User: How can a nanobody hold on to a helical surface that mixes positive charges with aromatic and aliphatic side chains? The target is uL29, a bacterial large ribosomal subunit protein.

Target sequence: MKNYELREMDIAELKLQLQELNRTMFNLRYQKITNRLENNLRIRDVRREIARVNTIITEKTKSVERKA

Starting nanobody: QVQLQESGGGLVQAGGSLRLSCAASGRTSGLVVMAWFRQTPGKEREFVAAIDLDVGFTLYADSVKGRLTISRGNAKNTVSLQMNVLKPDDTAVYYCAADSEDSDKPIGYWGQGTQVTVSS

A model of the two together, with the target as the first chain:
Amino acid sequence: MKNYELREMDIAELKLQLQELNRTMFNLRYQKITNRLENNLRIRDVRREIARVNTIITEKTKSVERKA
Amino acid sequence: QVQLQESGGGLVQAGGSLRLSCAASGRTSGLVVMAWFRQTPGKEREFVAAIDLDVGFTLYADSVKGRLTISRGNAKNTVSLQMNVLKPDDTAVYYCAADSEDSDKPIGYWGQGTQVTVSS
């Protein structure tokens, strides 16, 4: 998902996206541990997406705190 | 560069309990999953349980659900396997395994194993 698409989501939507990405990551790591994962790049891509979502959540959280 | 050390194995009567522990040392900052496998002579290693070190998701082999529980220890790179209602079929060498986000191998690190023997 592109950064601009993530930035249009609110914090609640981003947290739901993060939950789904964490589930996806665990399933990929399980496949790797059981030697059923053909493409390790998928783990890297999901890890990077989790990092992007966390960064945007942090940015939105700081903007809300400043307004208070 | 990561060493895994299992402990807690031994001899126990059927129906008994054991708690295995595994501690990771060395360059542990990249570890993401820890798991337990077991092996009996003449058979391939069998997956037992895995835990995500960040979020804590767990997964179990069907053969052990409800009897064995994997958990994270107090230290960040320590896991335990609580083994209850043990059966003679649970007799095996139990291996701790770990994987890191930088590893290209299916599993990056293995411990030396700890023997669990369940007598009838």
């Amino acid at each position: 998902m592109k950064n601009y698409e993530l930035r249009e989501m609110d914090i609640a939507e981003l947290k739901l996206q993060l939950q789904e990405l964490n589930r996806t990551m665990f399933n990929l790591r399980y496949q790797k541990i059981t030697n059923r994962l053909e493409n390790n790049l998928r783990i890297r891509d999901v890890r990077r997406e989790i990092a992007r979502v966390n960064t945007i959540i942090t940015e939105k959280t700081k903007s809300v705190e400043r307004k208070a | 560069q990561v060493q895994l050390q299992e402990s807690g194995g031994g001899l126990v009567q059927a129906g008994g309990s054991l708690r295995l522990s595994c501690a990771a040392s060395g360059r542990t900052s990249g570890l993401v999953v820890m798991a337990w496998f077991r092996q009996t002579p003449g058979k391939e290693r069998e997956f037992v349980a895995a835990i995500d070190l960040d979020v804590g998701f767990t997964l179990y082999a069907d053969s052990v659900k409800g009897r064995l529980t994997i958990s994270r220890g107090n230290a960040k790179n320590t896991v335990s396997l609580q083994m209850n209602v043990l059966k003679p079929d649970d007799t095996a060498v139990y291996y701790c395994a770990a994987d890191s986000e930088d590893s290209d191998k299916p599993i990056g690190y293995w411990g030396q194993g700890t023997q669990v023997t369940v007598s009838s």

Advisor: It has to cover greasy groups without stranding charges away from water. All structures and binding changes here come from computer prediction, with no laboratory measurement. Numbering is sequential along each chain, with no antibody scheme, and residues are the nanobody's unless assigned to the target.

User: The starting design has no reliably predicted pose. What does L59→V in CDR2 do?

Advisor: It is predicted to bind better, and becomes the best design so far. A pose emerges with V59 against target F26 and Y30. A compact hydrophobic group plausibly suits those rings, though there is no earlier pose to compare.

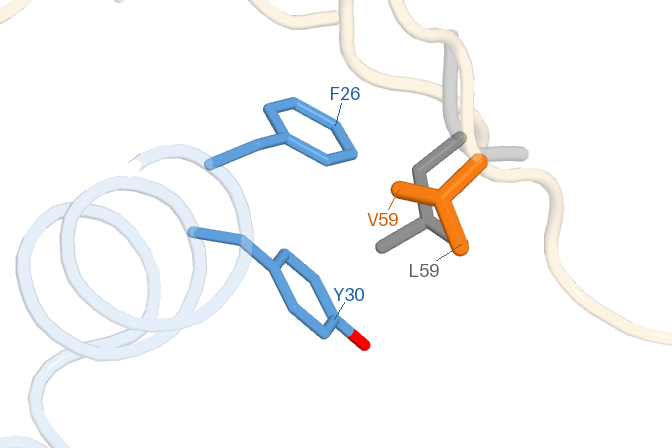
L59→V beside target F26 and Y30, with the old side chain gray, the new one orange and target residues blue. Throughout, dashed lines are the polar contacts of just the one model drawn; the text goes by what most predictions agree on, which may be fewer bonds.

User: And F57→W/D104→W, in CDR2 and CDR3?

Advisor: The pair is expected to hurt and is dropped. F57 lies against target N22, R23 and F26, while D104 grazes target N40. With tryptophans there, the pose becomes uncertain. Either bulky ring could be responsible.

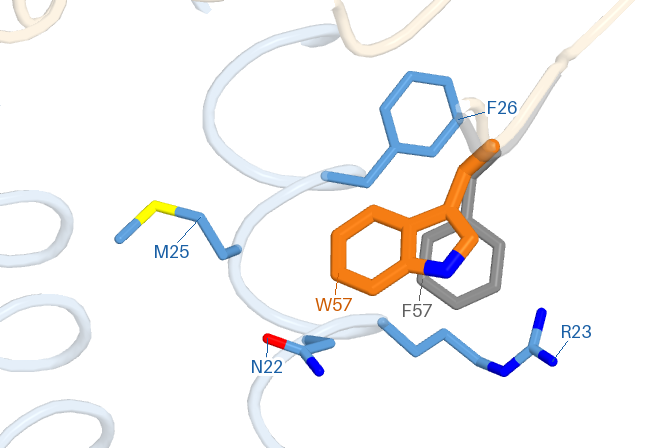
F57→W laid onto the earlier pose, near target N22, R23 and F26.

User: What about A50→K/F57→S, both in CDR2?

Advisor: Predicted binding is far worse, so neither stays. No dependable pose remains. Serine gives up the ring's packing, and lysine puts a long, charged chain where A50 just brushes target F26; either might be costly.

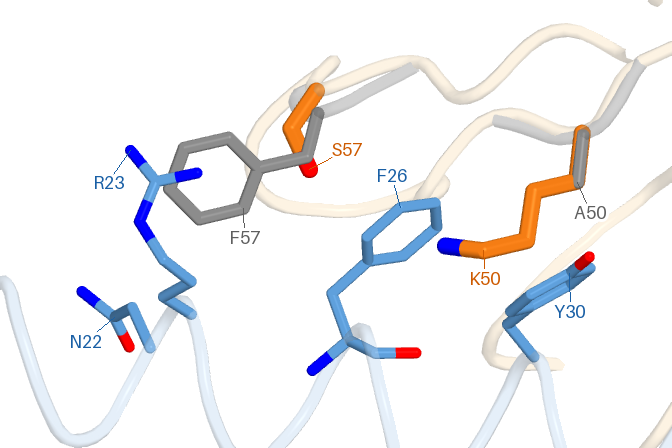
A50→K/F57→S laid onto the earlier pose, near target N22, R23, F26 and Y30.

User: How does S100→D/E101→V in CDR3 fare?

Advisor: Predicted binding is about the same, and V59 alone remains. Position 100 still skims target K32, and now target R29. Valine replaces E101's salt bridge to target R47 with packing. K105 gains a backbone hydrogen bond to target K32, while D52 loses its salt bridge to target R29. These trades may cancel.

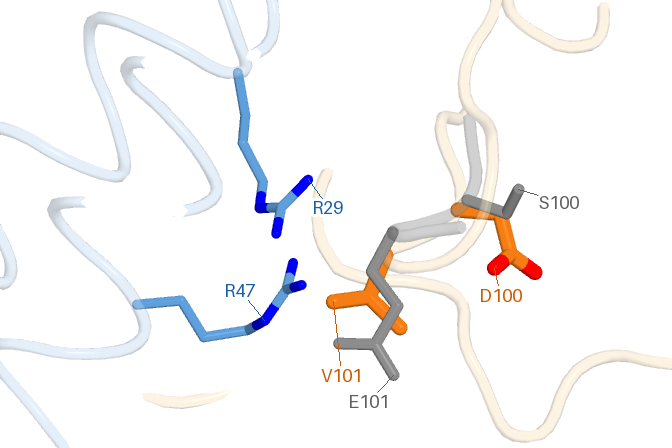
S100→D/E101→V near target R29 and R47.

User: What happens with V33→I in CDR1?

Advisor: This mutation is expected to help, and is carried forward. Valine touches target R29 and I33; isoleucine also reaches target F26 and Y30. Its extra carbon probably fills space beside the rings.

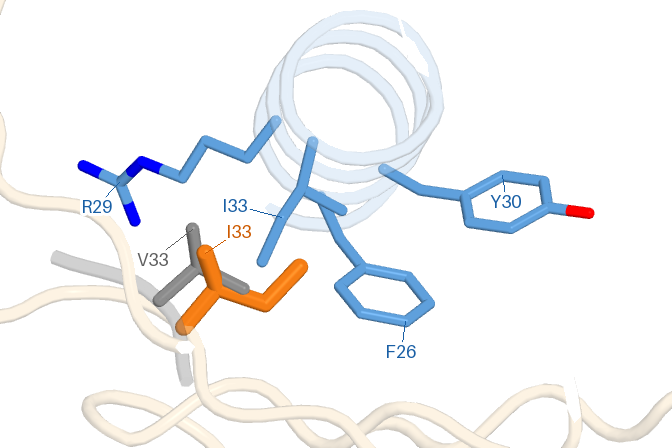
V33→I among target F26, R29, Y30 and I33.

User: And I33→L?

Advisor: Little change in binding is predicted, so isoleucine stays. Leucine misses target Y30 but keeps target F26, R29 and I33, suggesting that size matters more here than branching.

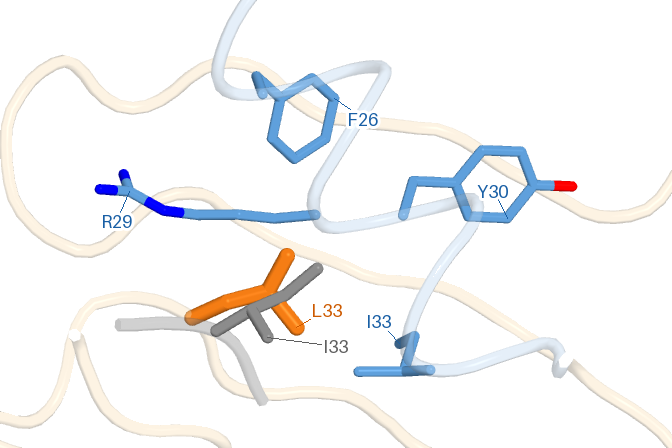
I33→L among target F26, R29, Y30 and I33.

User: What about I33→V/F57→Y?

Advisor: That design is predicted to bind worse and is set aside. Valine retains only target R29, losing target F26, Y30 and I33. Tyrosine keeps phenylalanine's partners, so the shorter side chain at 33 is the likelier cause.

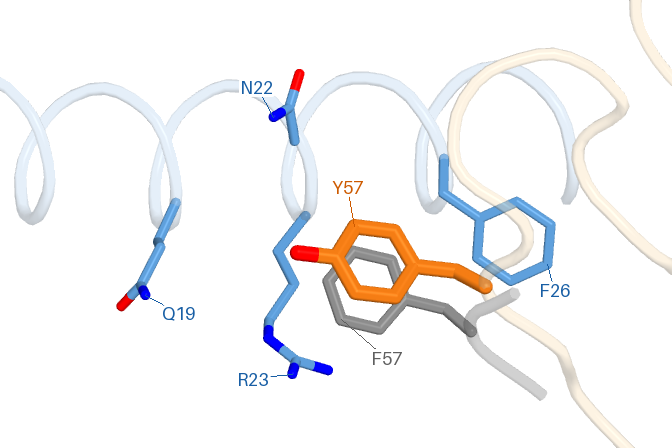
F57→Y near target Q19, N22, R23 and F26.

User: And F57→Y alone?

Advisor: It is expected to make little difference, and F57 stays. Either ring rests against target N22, R23 and F26. The hydroxyl seems tolerated, which supports blaming valine for the previous loss.

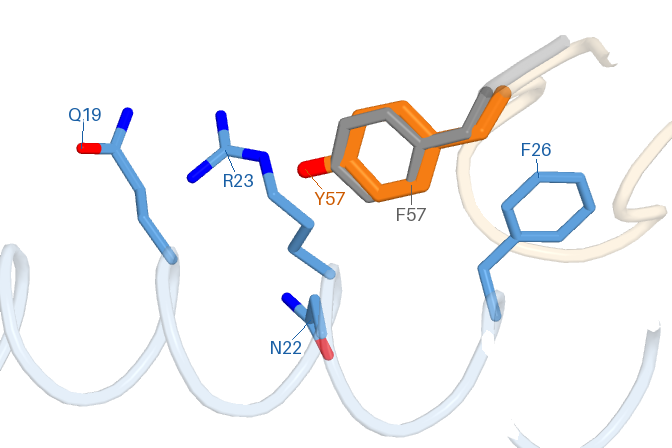
F57→Y alongside target Q19, N22, R23 and F26.

User: What does S103→D do in CDR3?

Advisor: Predicted binding holds roughly level, and the mutation is not kept. Serine's backbone hydrogen bond to target K32 gives way to salt bridges with target R29 and R47, plus contact with target I43. The cost of pulling charges out of water may offset their attraction.

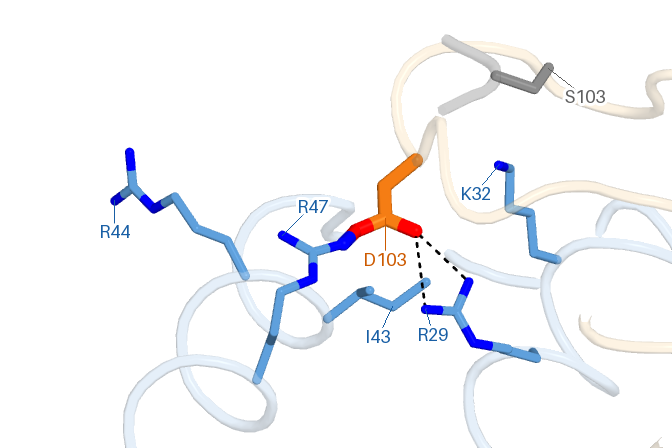
S103→D near target R29, K32, I43 and R47, with the old binder laid onto the new pose.

User: How about V55→F/V59→K in CDR2?

Advisor: Together they are expected to help, giving the best design so far. Position 55 still meets target N22, and 59 still meets target F26 and Y30. Phenylalanine offers more surface, and lysine can lie along aromatic rings, but unchanged partners leave the credit unassigned.

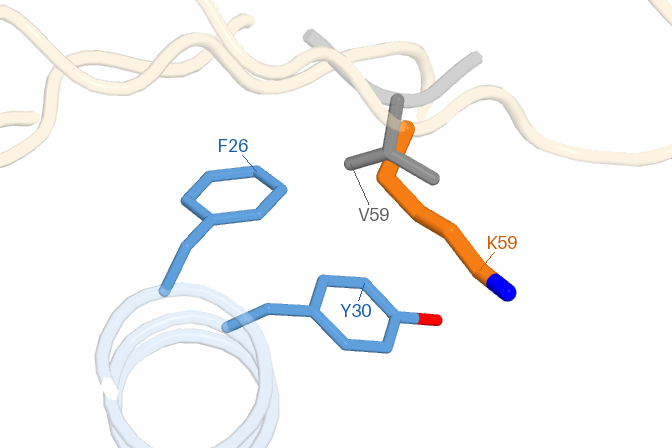
V59→K beside target F26 and Y30.

User: What of I51→V/D52→V, in the same loop?

Advisor: The design is predicted to bind far worse and is discarded. Before, I51 grazes target F26 and D52 rests against it; afterward, the pose is uncertain. The loop's shape may depend on either residue.

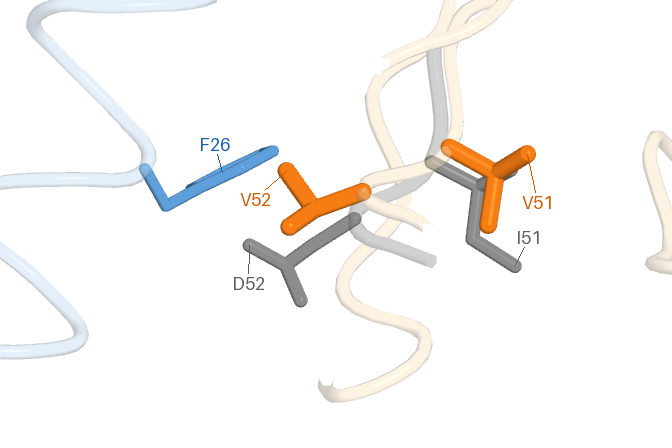
I51→V/D52→V near target F26.

User: And D52→N/T58→N?

Advisor: These mutations are expected to hurt, so both are left behind. Position 52 still leans on target F26, and 58 still brushes it. The contacts don't explain the loss, though removing a negative charge near a basic surface could matter.

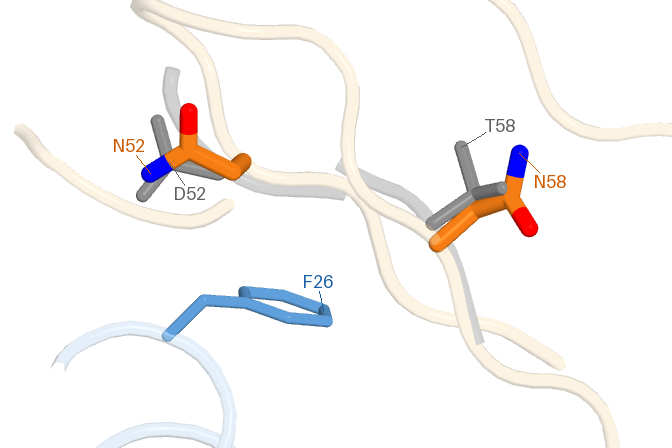
D52→N/T58→N near target F26.

User: What comes of F55→G/F57→Y?

Advisor: Worse binding is predicted, and both phenylalanines stay. Glycine loses target N22, while tyrosine keeps target N22, R23 and F26. Framework F37 gains target T34, and D54 forms a salt bridge with target R29, apparently without compensating. Since F57→Y was neutral earlier, glycine is the likelier cause.

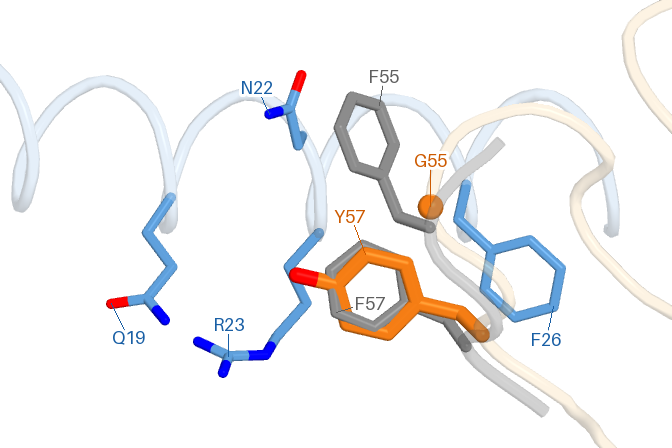
F55→G/F57→Y near target Q19, N22, R23 and F26.

User: How does I51→A/T58→I compare?

Advisor: It is predicted to bind worse and is not adopted. Alanine loses a light touch on target F26, which position 58 keeps. The same F37 and D54 contacts appear, and F55 reaches target M25, but I33 loses target F26. That lost packing may outweigh the additions.

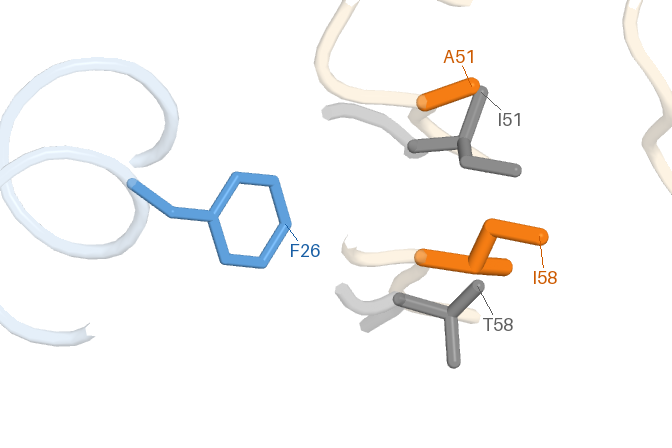
I51→A/T58→I near target F26.

User: What about V32→H/D99→L, in CDR1 and CDR3?

Advisor: Better binding is predicted, and both are carried forward. Histidine, like valine, contacts target R29. Leucine exchanges D99's salt bridge to target K32 for packing along target R29 and K32, whose stems are largely hydrocarbon. I33 regains target Y30 and E101 settles against target R29, while S103 loses its backbone hydrogen bond to target K32. Either mutation could contribute.

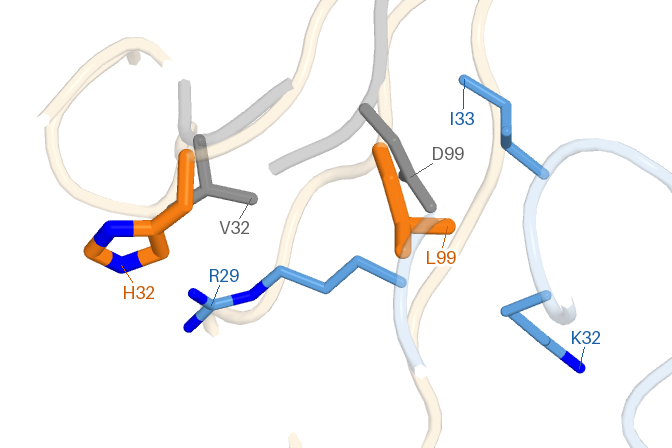
V32→H/D99→L near target R29, K32 and I33.

User: And H32→V, with L99 left in place?

Advisor: Reverting is expected to hurt, so histidine stays. Valine still touches target R29, but I33 loses target Y30 and E101 loses its packing against target R29. S103 recovers its hydrogen bond and I107 meets target I33. Histidine therefore contributes, perhaps by positioning its neighbours.

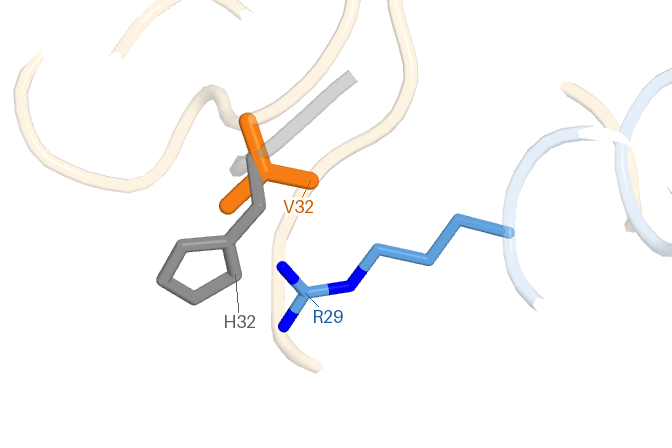
H32→V beside target R29.

User: What does H32→K/I51→M do?

Advisor: This pair is predicted to bind worse and is dropped. Lysine keeps target R29 and methionine skims target F26, but the same I33 and E101 contacts vanish. Histidine's absence may explain that, though methionine's share is unknown.

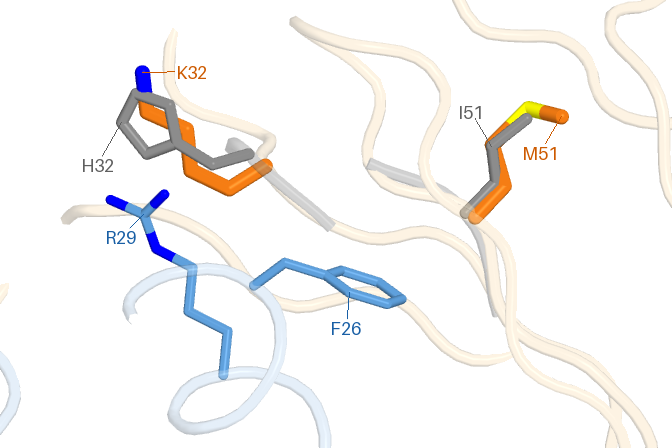
H32→K/I51→M near target F26 and R29.

User: And H32→A/T58→W?

Advisor: It is expected to hurt greatly, and is not kept. Alanine still meets target R29, tryptophan only grazes target F26 as threonine does, and E101 gains a backbone hydrogen bond to target R47. These contacts don't account for so large a drop.

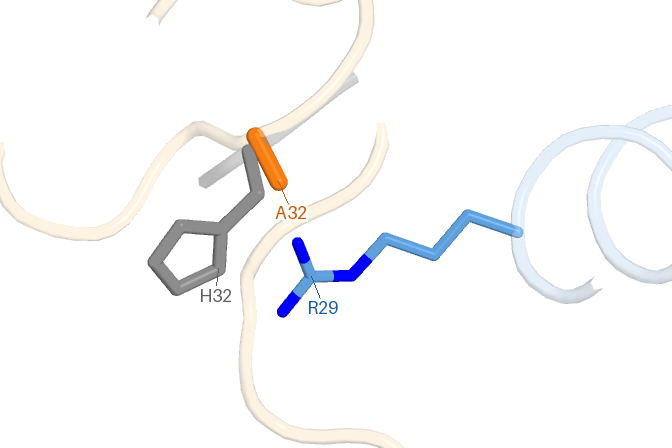
H32→A beside target R29.

User: Which design is best overall?

Advisor: The one carrying V32→H/V33→I/V55→F/L59→K/D99→L. It is predicted to bind far better than the start, with a confidently modelled interface.

Final sequence: QVQLQESGGGLVQAGGSLRLSCAASGRTSGLHIMAWFRQTPGKEREFVAAIDLDFGFTKYADSVKGRLTISRGNAKNTVSLQMNVLKPDDTAVYYCAALSEDSDKPIGYWGQGTQVTVSS

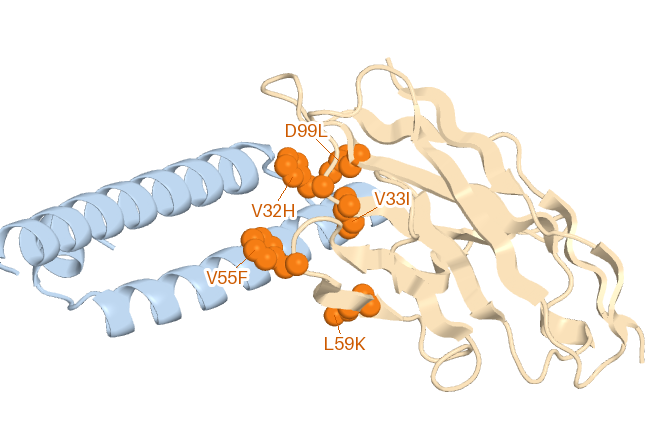
The final complex, with the target pale blue, the binder pale orange and side chains that differ from the start as orange spheres.

User: What does this target want from a binder?

Advisor: The predictions favor broad packing over its helical patch of F26, R29, Y30 and I33. Position 33 suits isoleucine or leucine over valine. Position 57 accepts phenylalanine or tyrosine against target N22, R23 and F26, with F55 beside target N22. Valine or lysine at 59 covers the target's rings, and D52 adjoins target F26. Framework F37 and F47 extend the contact to target T34, and A97 meets target I33.

Around target R29, the favored arrangement is histidine at 32, with L99 along the basic side chains and E101 forming salt bridges to target R29 and R47. Extra salt bridges alone bring no predicted gain. The predictions argue against replacing H32 or shrinking position 33. They also discourage glycine at 55, tryptophan or serine at 57, and changes at 50, 51, 52, 58 and 104, although those were tried only in pairs.